Interviewer: The target is the ribonuclease VapC from Luteitalea: MTTPVHLDTSFLVRSVCPENVEAASLLEWLEQGRPVMISAMVWAEFLCGPLTDGQRTLAMQVVGEPVAVGGREAELAARLYNTSGRRRGSLADCLIAAAAIEGGAPLATADNSFARFADAGLLLA

The starting design is an 89-residue minibinder: MLDKNREYTIKEAAIHLMRVFADSKKLVEEEFGEEAAEKIIKDAVDNFYDYIGEVQEHKEPGNDYYTFEELDELLKRFKEGIEEAKRRV

Predicted starting complex, target first:
Amino acid sequence: MTTPVHLDTSFLVRSVCPENVEAASLLEWLEQGRPVMISAMVWAEFLCGPLTDGQRTLAMQVVGEPVAVGGREAELAARLYNTSGRRRGSLADCLIAAAAIEGGAPLATADNSFARFADAGLLLA
Amino acid sequence: MLDKNREYTIKEAAIHLMRVFADSKKLVEEEFGEEAAEKIIKDAVDNFYDYIGEVQEHKEPGNDYYTFEELDELLKRFKEGIEEAKRRV
Repeated sequence: MTTPVHLDTSFLVRSVCPENVEAASLLEWLEQGRPVMISAMVWAEFLCGPLTDGQRTLAMQVVGEPVAVGGREAELAARLYNTSGRRRGSLADCLIAAAAIEGGAPLATADNSFARFADAGLLLA
Repeated sequence: MLDKNREYTIKEAAIHLMRVFADSKKLVEEEFGEEAAEKIIKDAVDNFYDYIGEVQEHKEPGNDYYTFEELDELLKRFKEGIEEAKRRV
């Protein structure tokens, strides 16, 4: 069983600090050989954060090349946005959810707001 | 468990370091309690992240792995950092 898992930005940020439960979850998945993925949107948000060079390096080494956000993801993200209240500033979250759904993977997140996409097919890890 | 006879990809090394962080956190918690251990481990890990950045800058382009000796030296450096952080608590 090798179903991948996608990470959102909140999860990735917390996962580089061993005191957070997200670090333990990520480590377990990596040791089991489970594919761990992020979208290009997550990578962009992560790099905008106040991270040390070492934190960026470790994250890049374990998650690898980000998944591109293409037209299919964009169309689904727009549908998610339009059917979940058109919340100001939420398009990035919609893109992240869309990437996980299109990739056939649950999303690991520390942000409870992603639960609102469950009816559209988002599974949470 | 490191194998003296192989090289490790950058990803394999990173996963091993994360395992060492987790195991070290558990041991320090047993000795100092959870609250003090959080400070000790955070300090040691933050300093170690700066060190890893420097090591990666010095690797030759296209060299995407560590020898046992290189990875063992990284681990020794992290453990020294833990001992140093313990003295500040």

Where do they meet?

Designer: The binder's first two helices cover a mostly helical surface. The target offers nonpolar Pro18, Leu26, Leu27, Leu30 and Leu58, alongside polar Glu19, Glu31 and Gln61. All structures and binding outcomes here are computer predictions, not measurements.

Interviewer: The first step is R19M/K25I. Binder Arg19 lies against target Leu27 and forms a salt bridge with Glu31, while binder Lys25 touches target Pro18 and Glu19. Is this variant predicted to bind worse than the starting design?

Designer: Yes, far worse, and no reliable placement emerges. Removing positive charges beside the target's glutamates is a plausible cause, though the two edits can't be separated. The start remains the parent sequence, the best design so far.

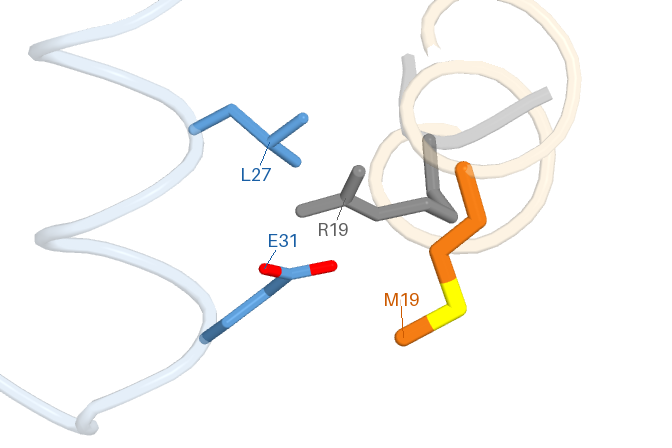
R19M near target Leu27 and Glu31, with the variant laid onto the earlier pose; old side chains are gray, new ones orange and target residues blue. Each close-up shows one of several predicted models, with close polar atoms joined by dashes; the description keeps to bonds found in a majority of the models.

Interviewer: In I15V/E38P, binder Ile15 rests on target Leu30, and binder Glu38 grazes target Glu19. Should this pair be avoided?

Designer: Not necessarily; it's predicted to be neutral. The smaller valine still reaches Leu30, and Pro38 makes no lasting contact, so little seems lost. The parent sequence stays.

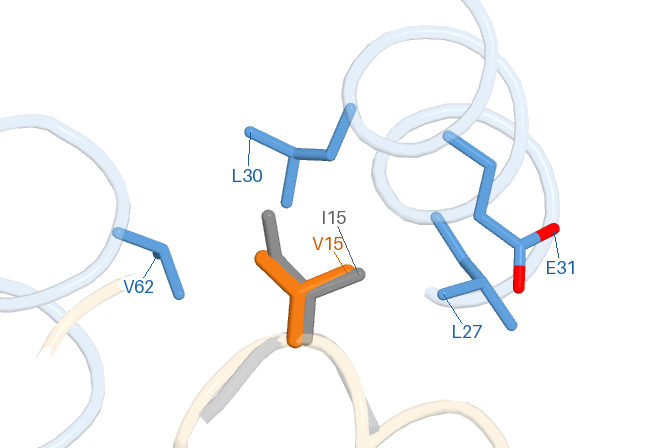
I15V with target Leu27, Leu30, Glu31 and Val62.

Interviewer: Next is L17I/F68Y. Neither binder residue holds a contact with the target. Does the variant outperform the parent sequence?

Designer: Yes, it's predicted to. Ile17 now meets target Leu58, while Tyr68 stays off the interface and binder Met18 loses target Leu30. Isoleucine branches closer to the backbone, which may fit Leu58 better, but this step doesn't isolate it. Both edits carry forward.

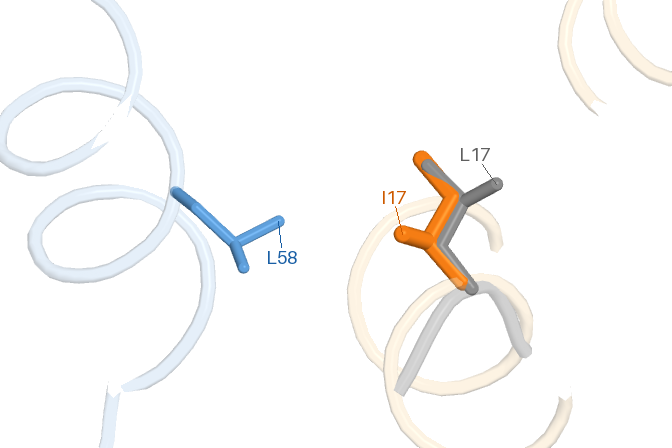
L17I beside target Leu58.

Interviewer: Binder Ala14 sits against target Leu58, and binder Phe21 against target Pro18. Suppose I say A14S/F21W would impair recognition. True?

Designer: True, in the prediction, so both are dropped. Ser14 hydrogen-bonds to target Gln61 in place of touching Leu58, and Trp21 spans Pro18 and Leu58. A hydroxyl beside nonpolar surface, or the bulkier ring, may cost more than the new contacts repay.

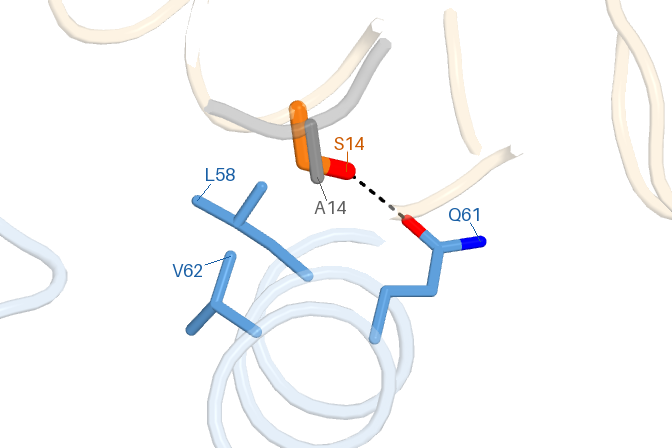
A14S with target Leu58, Gln61 and Val62.

Interviewer: I10D changes a binder residue that leans on target Gln61. Is the variant worse at binding than the parent sequence?

Designer: No, it's predicted to be better, and it's kept. Asp10 still touches Gln61. Binder Tyr66 gains a hydrogen bond to that glutamine, binder Ile52 reaches target Thr57, and binder Met18 regains target Leu30, though binder Lys11 slips from target Val62. A small polar residue probably suits the glutamine's amide better than a hydrocarbon does.

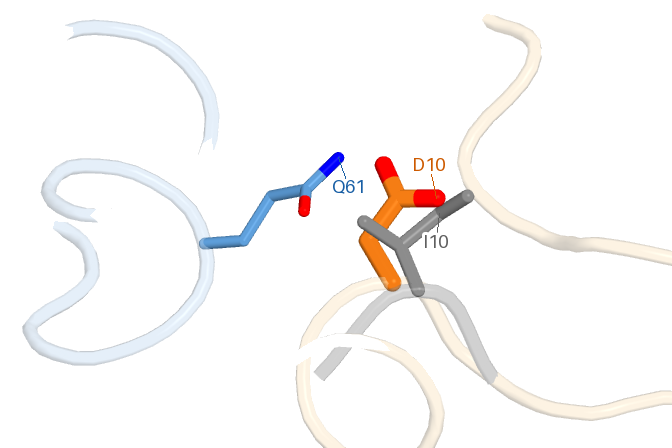
I10D beside target Gln61.

Interviewer: R6K alters a binder loop residue with no regular target contact. Should it be avoided?

Designer: Not necessarily; the prediction is neutral, and it isn't adopted. Lys6 keeps the charge and stays clear of the target. Binder Tyr66 loses its hydrogen bond to target Gln61 at no evident cost.

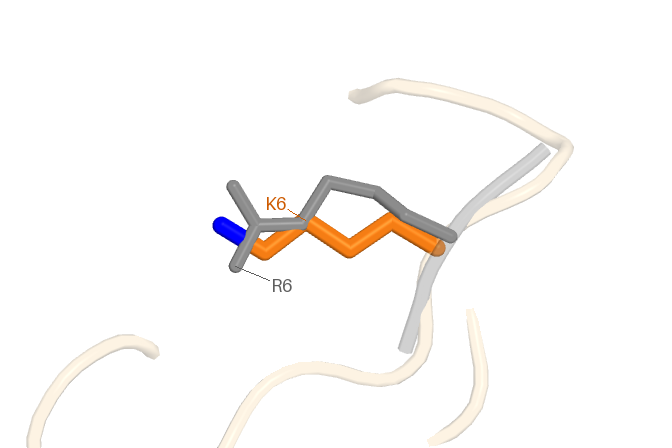
R6K, with no target residue close enough to draw.

Interviewer: Binder Glu7, on the first strand, is also off the interface. Does E7L outperform the parent sequence?

Designer: No, they're predicted to perform alike, so Glu7 stays. Leucine finds no partner either, which may be why losing the charge matters little. The binder's Tyr66 hydrogen bond again disappears, suggesting it's dispensable.

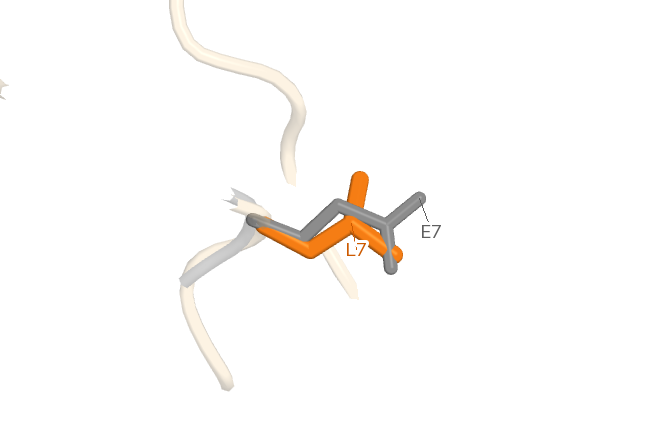
E7L, with no target residue near enough to show.

Interviewer: Take R19Y/E38A. Binder Arg19 contacts target Leu27 and Glu31, and binder Glu38 skims target Glu19. Would this impair recognition?

Designer: Yes, severely, by the prediction, and it's discarded. Tyr19 instead meets target Pro18 and Ala23, hydrogen-bonding to the latter's backbone, while Ala38 touches nothing. Binder Met18, Lys25 and Ile52 all lose contacts. I suspect the missing salt bridge, which may hold the first helix in place.

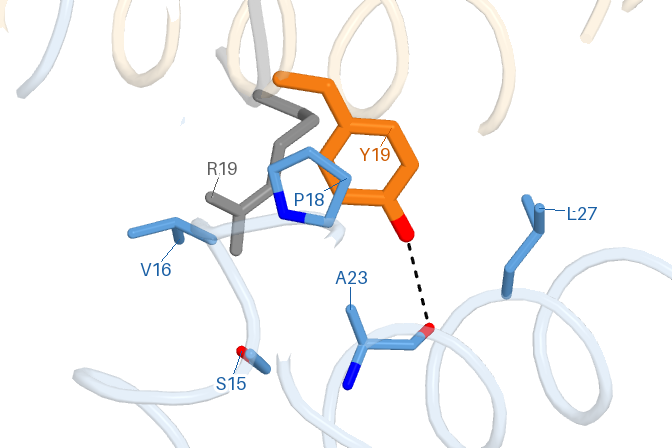
R19Y with target Ser15, Val16, Pro18, Ala23 and Leu27, the old binder laid onto the new pose.

Interviewer: With I15Y/Y66Q, the binder residues replaced are Ile15, on target Leu30, and Tyr66, hydrogen-bonded to target Gln61. Is this variant worse than the parent sequence?

Designer: Yes, its predicted binding is worse, so it's set aside. Tyr15 spreads over target Leu27, Leu30 and Glu31, but binder Met18 loses both leucines, and Gln66 only brushes Gln61. The large ring may be displacing a useful neighbor.

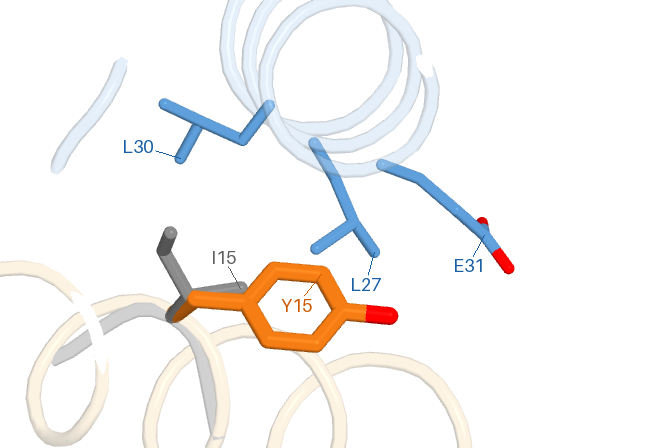
I15Y with target Leu27, Leu30 and Glu31.

Interviewer: Now I15V alone, at that same contact with target Leu30. Is it one to avoid?

Designer: Not necessarily; it's expected to be neutral. Valine keeps the contact, so isoleucine's extra carbon appears unnecessary. The parent sequence retains Ile15.

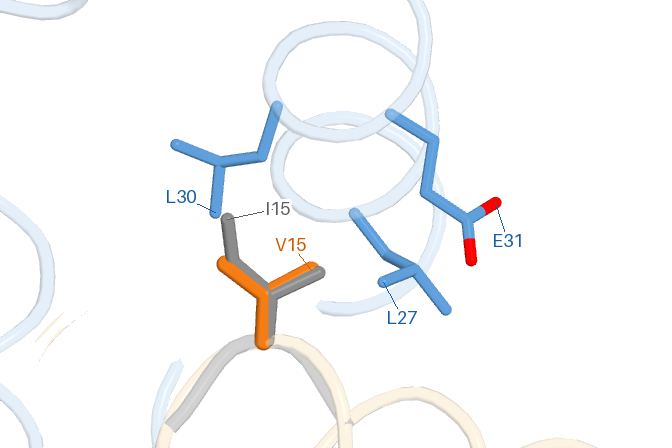
I15V beside target Leu27, Leu30 and Glu31.

Interviewer: I15M/I17Y replaces the binder isoleucines touching target Leu30 and Leu58, respectively. Does it outperform the parent sequence?

Designer: No, it's predicted to underperform, and neither edit survives. Met15 reaches target Leu30 and Glu31, and Tyr17 still touches Leu58, but binder Ile52 loses target Thr57. Either longer side chain might disturb the fit; the contacts don't settle which.

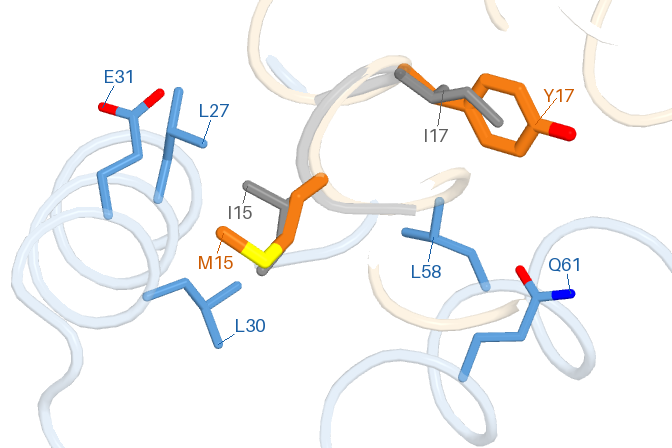
I15M/I17Y with target Leu27, Leu30, Glu31, Leu58 and Gln61.

Interviewer: Binder Met18 covers target Leu26, Leu27 and Leu30, next to the binder's Arg19 salt bridge. M18Y/R19K would impair recognition: true?

Designer: Not true; predicted recognition stays steady. Tyr18 hydrogen-bonds to the backbone of target Ser15 and touches Ala23, Leu26, Leu27 and Leu58. Lys19 preserves both the Leu27 contact and the bridge to target Glu31, which suggests that positive charge matters more than arginine itself. The parent sequence is unchanged.

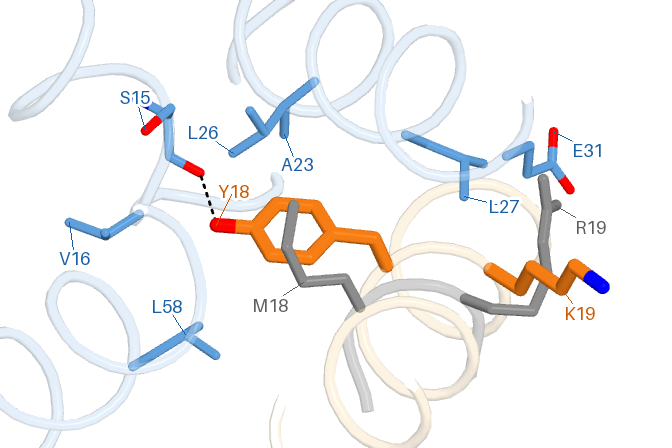
M18Y/R19K with target Ser15, Val16, Ala23, Leu26, Leu27, Glu31 and Leu58.

Interviewer: E38A/Y66W replaces binder Glu38, at the edge of target Glu19, and binder Tyr66, which hydrogen-bonds to target Gln61. Is it worse than the parent sequence?

Designer: No, it's computed to be equivalent, and isn't carried forward. Neither new residue engages the target. Binder Ile52 loses contacts while binder Lys11 and Met18 gain some, perhaps in compensation. Since E38A is tolerated here, R19Y looks the likelier cause of that earlier drop.

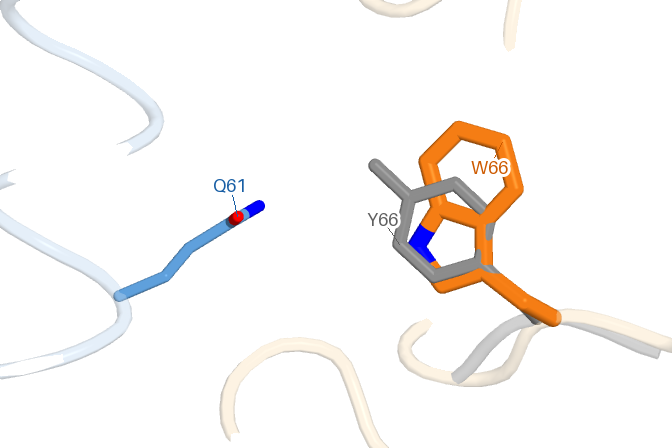
Y66W near target Gln61.

Interviewer: Binder Tyr49, on the second helix, hydrogen-bonds to the backbone of target Val16 and nestles against Val16, Gly54, Gln55 and Leu58. Should Y49Q be avoided?

Designer: Yes, predicted binding drops, so Tyr49 stays. Glutamine keeps only Gly54 and Gln55. Binder Ala14 and Ile52 lose contacts too, and binder Glu57 comes near the like-charged target Asp53. Tyrosine probably works by covering nonpolar surface while extending its hydroxyl to the backbone.

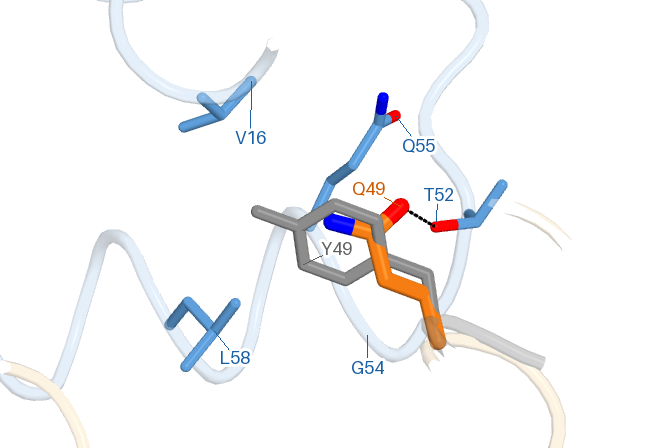
Y49Q with target Val16, Thr52, Gly54, Gln55 and Leu58.

Interviewer: D10I/I17L restores the original residues where binder Asp10 touches target Gln61 and binder Ile17 touches target Leu58. Does it outperform the parent sequence?

Designer: No, it's predicted to underperform badly, and it's rejected. Ile10 still touches Gln61, but Leu17 leaves Leu58, and binder Ile52 and Tyr66 lose their links to target Thr57 and Gln61. Tyr68 is still present, so it seems unable to sustain the gains alone.

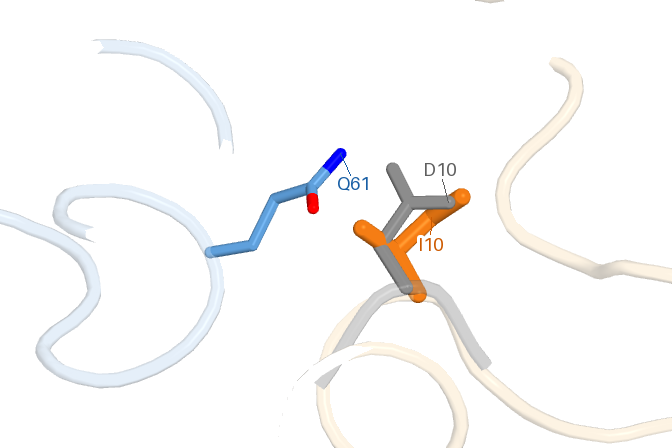
D10I beside target Gln61.

Interviewer: Binder Lys11 lightly brushes target Leu30, Gln61 and Val62, and binder Ile15 rests on Leu30. Is it true that K11M/I15M would impair recognition?

Designer: True; predicted recognition falls sharply, and the parent sequence stands. The variant finds no dependable position on the target, so contacts can't explain the loss. Met15 has now appeared in both this and another weakened variant, though never alone.

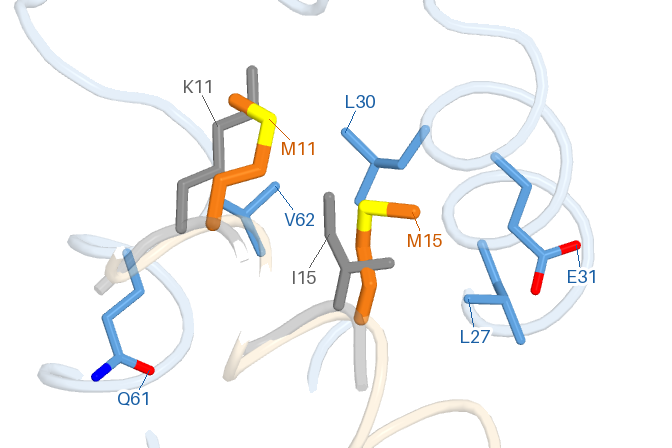
K11M/I15M with target Leu27, Leu30, Glu31, Gln61 and Val62.

Interviewer: In H16F/I52L, binder His16 has no stable target contact, while binder Ile52 lies against target Gly54 and Thr57. Is this variant worse than the parent sequence?

Designer: No, it's predicted to be better, and both edits are kept. Leu52 holds the same partners, and Phe16 stays off the target. Binder Ala14 and Tyr66 settle against target Gln61, and binder Met18 trades target Leu30 for Leu58. The helices may seat more snugly, but neither edit can be credited alone.

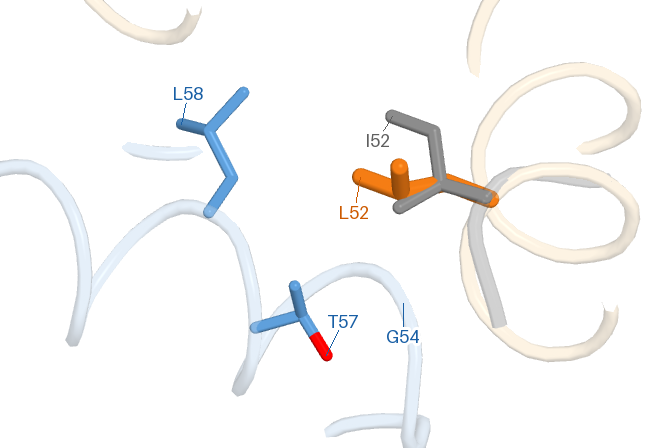
I52L with target Gly54, Thr57 and Leu58.

Interviewer: Which design comes out best overall?

Designer: That one, carrying I10D/H16F/L17I/I52L/F68Y. It's predicted to bind far better than the start, with a confidently modelled interface. Its sequence is: MLDKNREYTDKEAAIFIMRVFADSKKLVEEEFGEEAAEKIIKDAVDNFYDYLGEVQEHKEPGNDYYTYEELDELLKRFKEGIEEAKRRV

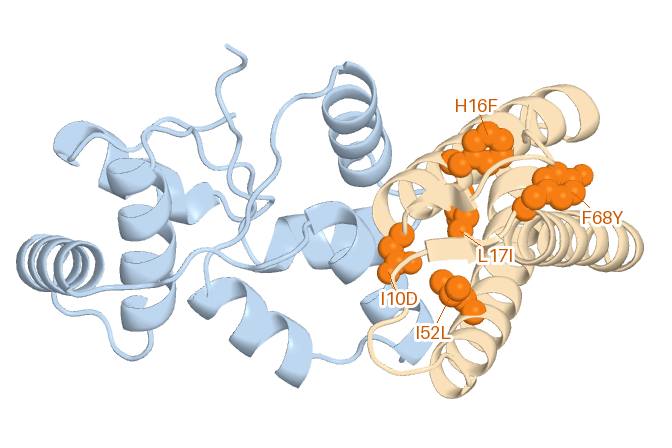
The final complex, with the target pale blue, the binder pale orange and side chains that differ from the start as orange spheres.

Interviewer: So what does this target want from a binder?

Designer: The predictions favor a nonpolar core with well-placed polar partners. Binder Ala14, Ile17, Met18 and Tyr49 surround target Leu58, with Met18 also covering Leu26 and Leu27, and Tyr49 hydrogen-bonding to the Val16 backbone. Binder Phe21, Lys25 and Val45 cover target Pro18, and binder Leu52 and Gln56 meet target Thr57.

They also favor a positive charge at binder position 19 for target Glu31, aspartate over isoleucine at 10 beside target Gln61, and compact isoleucine or valine at 15 against target Leu30. Binder positions 6, 7, 38 and 66 look tolerant.

Avoid trading Tyr49 for glutamine. On the evidence of paired edits, also be wary of losing the charge at 19, enlarging 15 or 17, and introducing A14S/F21W or K11M/I15M. Extra contacts alone don't ensure better predicted binding.